Client: What is the tryptophan on the target loop beside my binder's first helix?

Consultant: It marks one edge of the site on a glutathione S-transferase from Malpighiales. Every structure and binding effect we discuss is computed, not measured.

Client: The target sequence is: MAGDQVTLLDLWASPFGMRVRIALAEKGVKYEYSEQDLWNKGALLLQMNPVHKKIPVLVDDGKPVCESLIIVQYIDEVWKDKAPLLSSDPCERAQSRFWADFVDKKLYEIGKKIYTTEGDDQEAAKKDFIGSLQV

My starting minibinder, the initial parent sequence, is: PPRFFRRARRAYEKLYRYFVLGDEDVADDVKALLSDDEIREASRAIRSIQNNPFLSPIDKKMLIFSLYLIVFLDPDDAEDFYFAFFYSN

Structure prediction before any mutation:
Amino acid sequence: MAGDQVTLLDLWASPFGMRVRIALAEKGVKYEYSEQDLWNKGALLLQMNPVHKKIPVLVDDGKPVCESLIIVQYIDEVWKDKAPLLSSDPCERAQSRFWADFVDKKLYEIGKKIYTTEGDDQEAAKKDFIGSLQV
Amino acid sequence: PPRFFRRARRAYEKLYRYFVLGDEDVADDVKALLSDDEIREASRAIRSIQNNPFLSPIDKKMLIFSLYLIVFLDPDDAEDFYFAFFYSN
């Protein structure tokens, strides 16, 4: 049964994990939090997300849901009694999903740049990230 | 290593309390982590995110969280940023 046993496989510092934690909190969903070691991934994470081997993963009654934006939409569909996380208007909903995808791509980009640069180049990457979020 | 993220978590909790919750009890701790220029930049960046009409409320909070981890944490945490941002989705 959807919602019977909910576990979040996560990493506290992950912004994508934070997206799911906020969604669960907004819906008042009780869940077990399971901090993952991405440097030494455990058997459960590899079982629940064998394709990408990434967090977050929402395990709902033993069934995995992967990718944070997909998980948010799943939460919205399962727990309908609380205020929607995404608009019901098709155009507004599509615009929100477009901008969520844009955000995801910028976060991937900055995570990689911080790791592969240093000094002035790293500081420039941080400024570019901040600038890319302004409308 | 997970203990490195414990350091980042404690810094994030103080930054979140200060910038999002307005908790002045952590102000000295935040000022010890950031220069006056960084505090001023953080406030401007957060205002820009909050005023963006295209972002969902969840994604605004997510970006503010990301801003804290990217801009205001120790550069020596680069590998942890990589794992937190690149190996998650």

Consultant: That tryptophan is the target's W12. The binder's fourth and fifth helices cover most of the site, from the target's R19 to its W39 and Y115.

Client: The first trial mutates the binder's tip, where proline has no lasting target contact. How would you characterise the impact of P1L on the bound state?

Consultant: It is predicted to be essentially unaltered. Leucine finds no steady partner either.

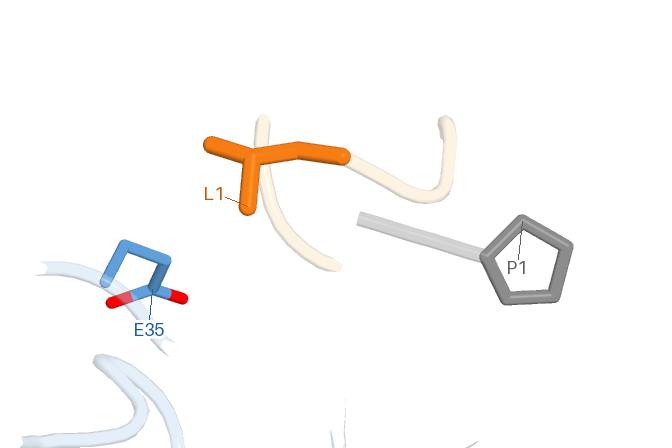
P1L near target E35, with the old side chain gray, the new one orange and target residues blue. Dashes in these pictures mark polar contacts in a single prediction; some don't hold up in repeat predictions, and the text doesn't count them.

Client: In helix 4, D59 forms a salt bridge with target R19; in helix 5, E79 rests on target Y115. Is binding worse or better with D59K plus E79H?

Consultant: Far worse, by prediction, and no reliable pose emerges. Lysine may repel the arginine that aspartate attracted, but this pair cannot separate the blame.

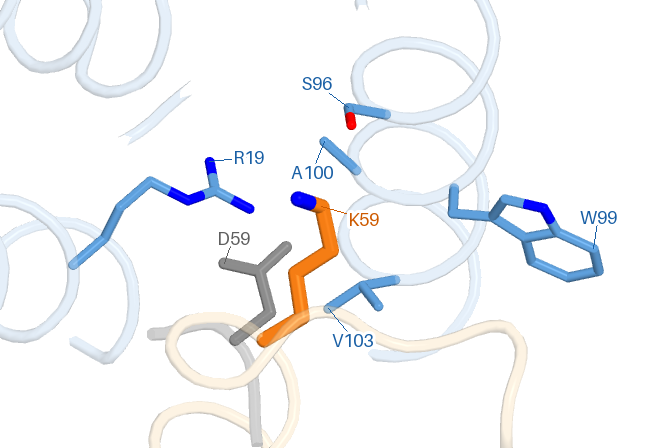
D59K with target R19, W99, A100 and V103.

Client: A8 in helix 1 grazes target W12, and L63 in helix 4 meets target V103 and L133. Should I expect A8Y with L63W to leave binding intact, or change it?

Consultant: Expect it intact. The tyrosine has no steady contact, and the tryptophan keeps only V103. New helix 1 contacts elsewhere may offset the losses.

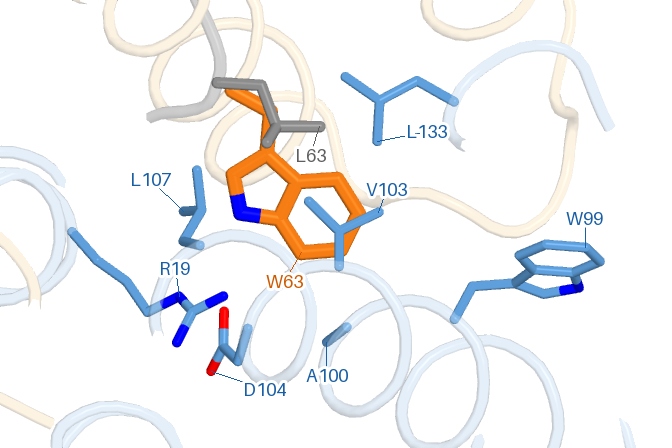
L63W with target V103, L107 and L133.

Client: F83 in helix 5 touches target L38 and W39. The terminal N89 touches target K54 and E67 and hydrogen-bonds to the backbone of I55 and S68. How do F83E and N89S affect the bound state?

Consultant: Its modelled stability barely moves. Glutamate retains W39, while serine bonds to E67 and preserves the backbone bonds, which presumably need no particular side chain.

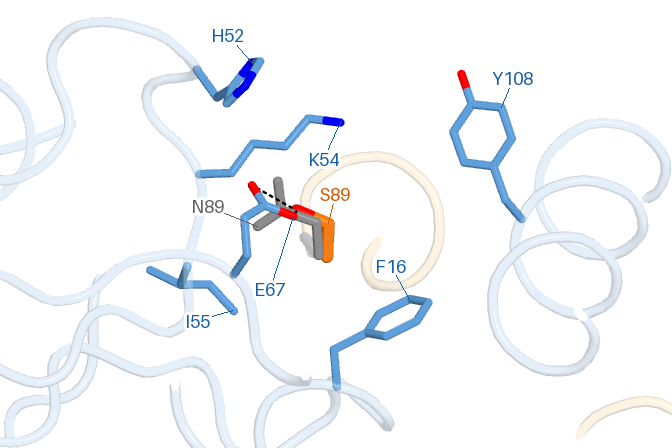
N89S with target K54, I55 and E67.

Client: Back to E79, against target Y115. Is binding worse or better with E79L?

Consultant: Neither; the prediction is about the same. Leucine touches target W39 as well as Y115, but the binder's D80 loses W39, perhaps cancelling any gain.

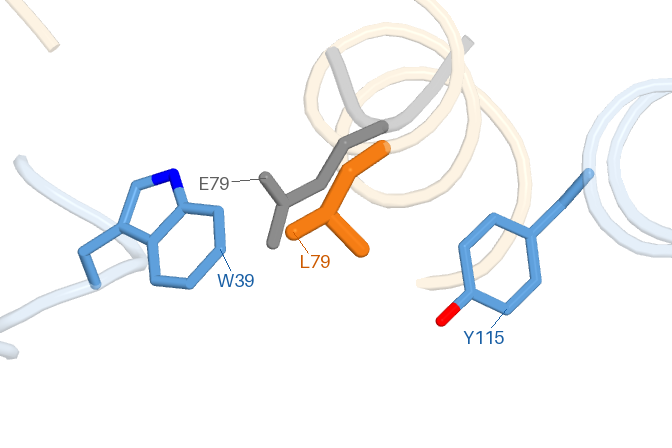
E79L with target W39 and Y115.

Client: Neighbouring A78 only brushes target I114 and Y115. Does A78L preserve binding or change it?

Consultant: It is predicted to preserve it. Leucine settles against Y115, while some packing elsewhere slips.

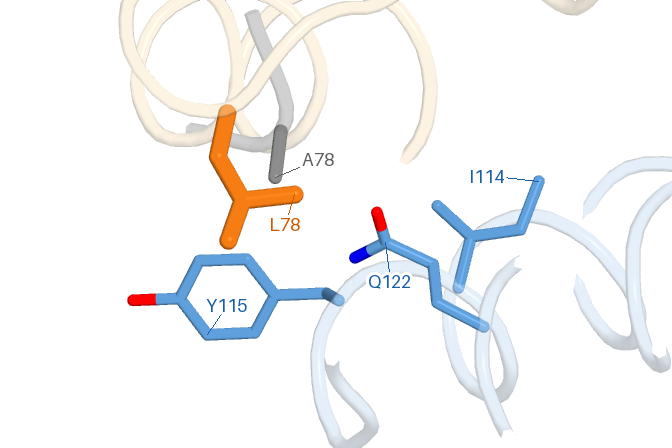
A78L with target I114 and Y115.

Client: Y82, also in helix 5, lies against target K112 and Y115. What does Y82K do to the bound state?

Consultant: Its computed stability stays similar. Lysine leaves K112 but keeps Y115, suggesting that an aromatic ring is optional here.

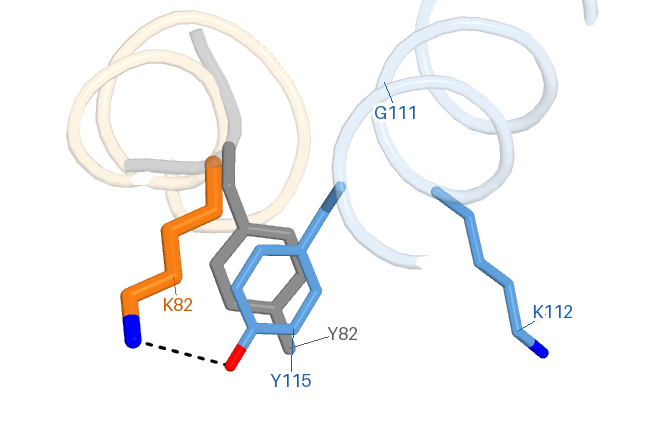
Y82K with target K112 and Y115.

Client: Is binding worse or better with E79S, shortening that glutamate beside target Y115?

Consultant: Neither, in the model. Serine still reaches Y115. With leucine also tolerated, neither length nor charge seems to matter much here.

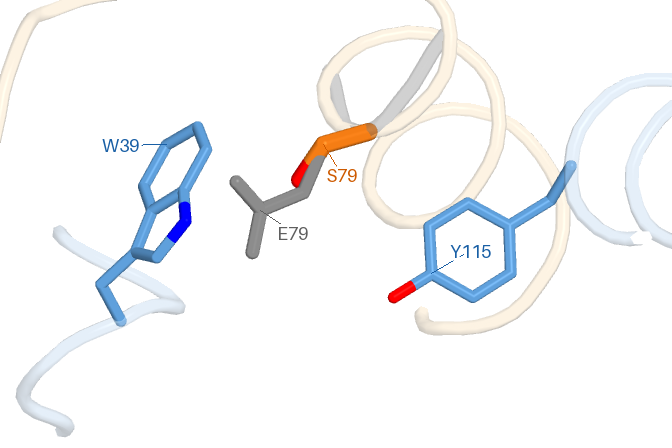
E79S with target W39 and Y115.

Client: P1 has no steady partner, while K61 in helix 4 touches target I22 and forms a salt bridge with E26. Should P1V with K61L leave binding intact?

Consultant: Yes, as predicted. Valine stays unengaged, and leucine keeps I22 without the bridge, so that charge pair appears dispensable.

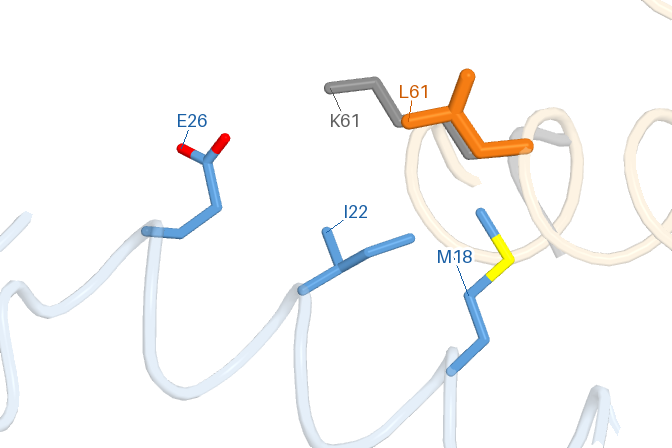
K61L with target M18, I22 and E26.

Client: F54, in a binder loop, touches target W99 and V135, and K61 has those I22 and E26 contacts. What is the impact of F54N with K61E on the bound state?

Consultant: It is predicted to be stabilised, and this becomes the parent sequence. Asparagine keeps W99 and glutamate keeps I22. The binder's D59 trades its bridge with target R19 for contact with V103. These contacts do not explain the gain, and neither mutation can take sole credit.

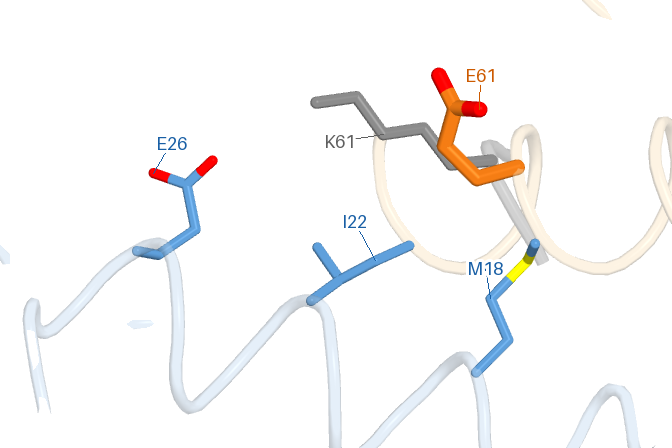
K61E with target M18, I22 and E26.

Client: F5, in the binder's opening loop, meets target L11, A13 and W39. Is binding worse or better with F5W?

Consultant: Neither, by prediction. Tryptophan adds target W12 and a hydrogen bond to E35, but extra contacts need not mean extra affinity.

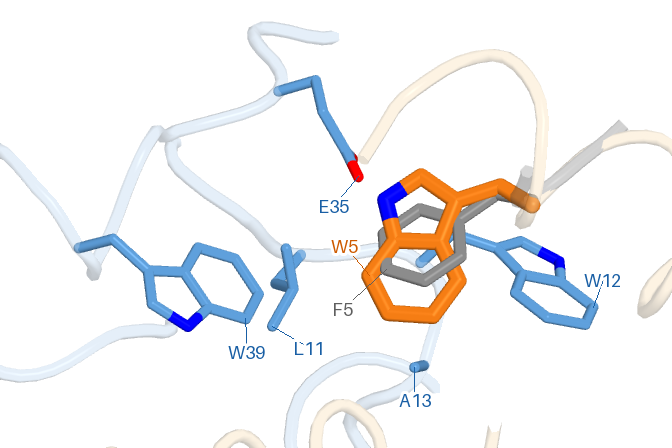
F5W with target L11, W12, A13, E35 and W39.

Client: S66 in helix 4 scarcely reaches target P15, L107 and F129. Would S66T leave binding intact or change it?

Consultant: Expect it intact. Threonine nestles against L107 and F129, so there seems to be room for a methyl group.

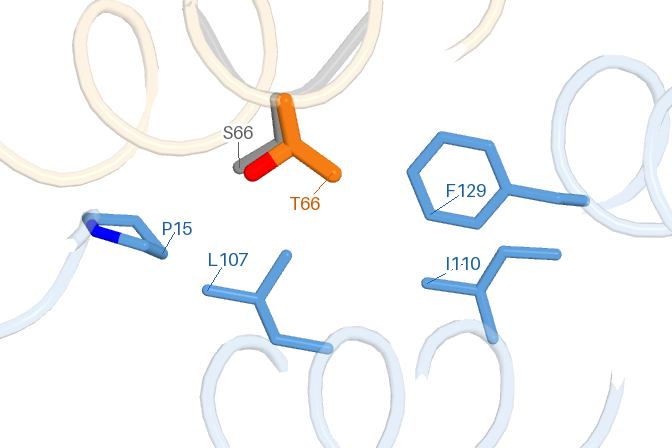
S66T with target P15, L107 and F129.

Client: Take that same lightly engaged serine, plus D80 in helix 5, against target W39. How would you characterise the bound state with S66F and D80W?

Consultant: It is predicted to be destabilised. Phenylalanine meets target L107, I110 and F129, and tryptophan keeps W39. The binder's neighbouring I70 and F83 lose contacts, suggesting crowding, though either mutation could be responsible.

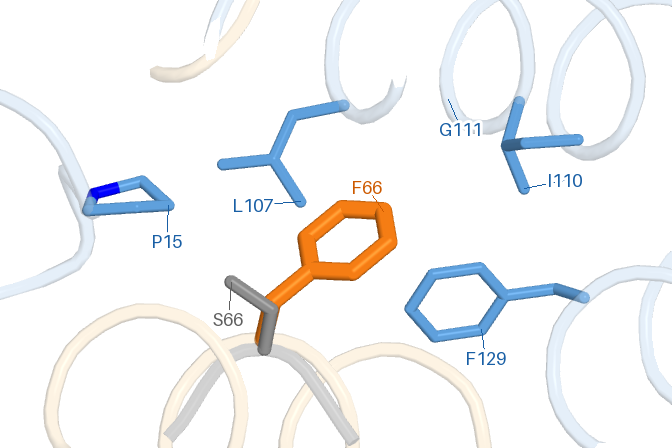
S66F with target L107, I110 and F129.

Client: R9 in helix 1 rests on target W12, and Y82 now touches target I114 and Y115. Is binding worse or better with R9K and Y82F?

Consultant: Neither, as computed. Lysine retains W12, and phenylalanine meets K112 and Y115. Both swaps probably conserve enough of the original chemistry.

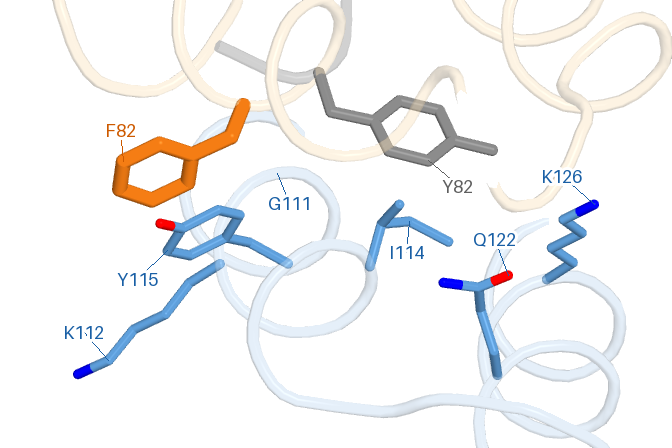
Y82F with target K112, I114 and Y115.

Client: The binder's Y12, in helix 1, also leans on the target's W12. Should I expect Y12Q to change binding?

Consultant: No appreciable change is predicted. Glutamine maintains the contact, so ring against ring seems unnecessary.

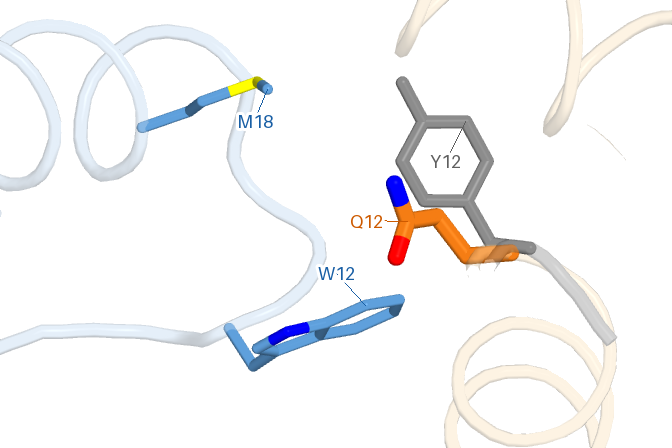
Y12Q with target W12 and M18.

Client: M62 in helix 4 sits against target P15, F16 and R19. What is the impact of M62W on the bound state?

Consultant: It is strongly destabilised in the prediction. Tryptophan adds target M18, V103, L107 and a hydrogen bond to P15's backbone, but the binder's E61 ends up near the like-charged target E26. The bulky ring may force an awkward fit.

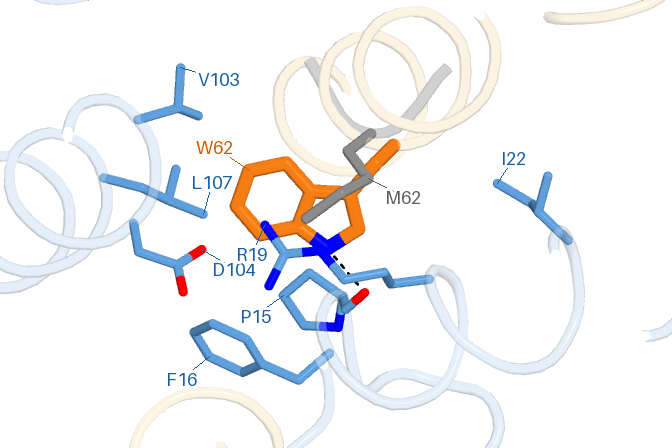
M62W with target P15, F16, R19, V103 and L107.

Client: For the same methionine, beside target P15, F16 and R19, is binding worse or better with M62E?

Consultant: Better, by prediction, and it joins the parent sequence. Glutamate keeps P15, forms a salt bridge with R19 and hydrogen-bonds to target Y108. Those partners probably outweigh the nearby negative charge of target D104, and reward a slim polar side chain. The binder's R9 also gains a bridge to target E35.

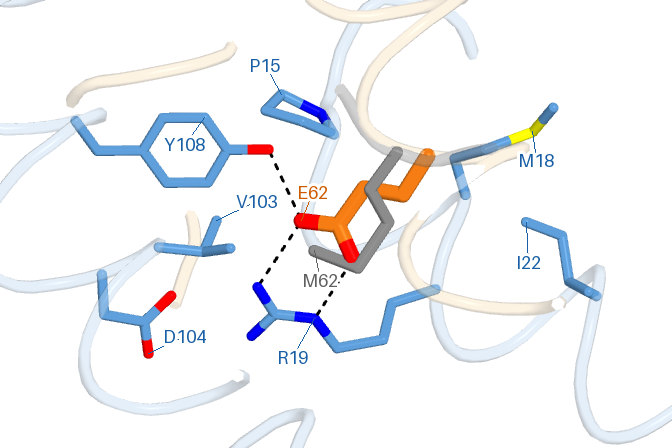
M62E with target P15, R19, D104 and Y108.

Client: Which design comes out best overall?

Consultant: The one carrying F54N, K61E and M62E, predicted to bind far better than the start, with a confidently modelled interface. Its sequence is: PPRFFRRARRAYEKLYRYFVLGDEDVADDVKALLSDDEIREASRAIRSIQNNPNLSPIDKEELIFSLYLIVFLDPDDAEDFYFAFFYSN

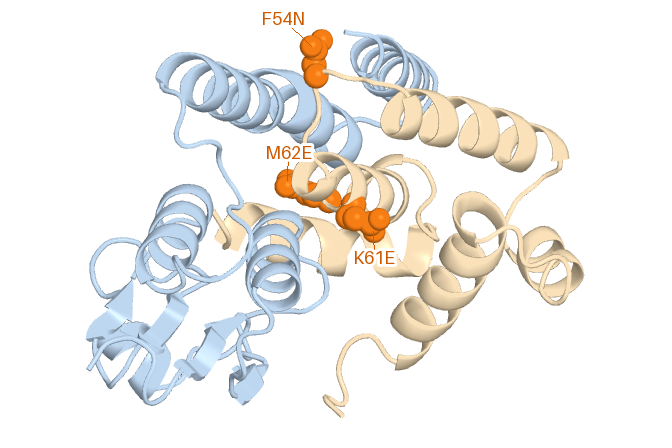
The final complex, with the target pale blue, the binder pale orange and side chains that differ from the start as orange spheres.

Client: What does this target want from a binder?

Consultant: The predictions favor glutamate at binder position 62, facing target R19 and Y108, and the pairing of asparagine at 54 with glutamate at 61. Hydrophobic binder residues carry much of the remaining modelled interface: I58 against target I22, F65 against W12 and M18, I70 against I114 and F129, and F85 against P15 and F16. No trial varies these. The binder's tail supplies backbone bonds to target I55 and S68.

Binder positions 1, 12, 79 and 82 look permissive, and 66 accepts a small serine or threonine. The predictions argue against tryptophan at 62, against S66F with D80W, and against D59K with E79H. They favor matching size and charge to the site over simply adding contacts.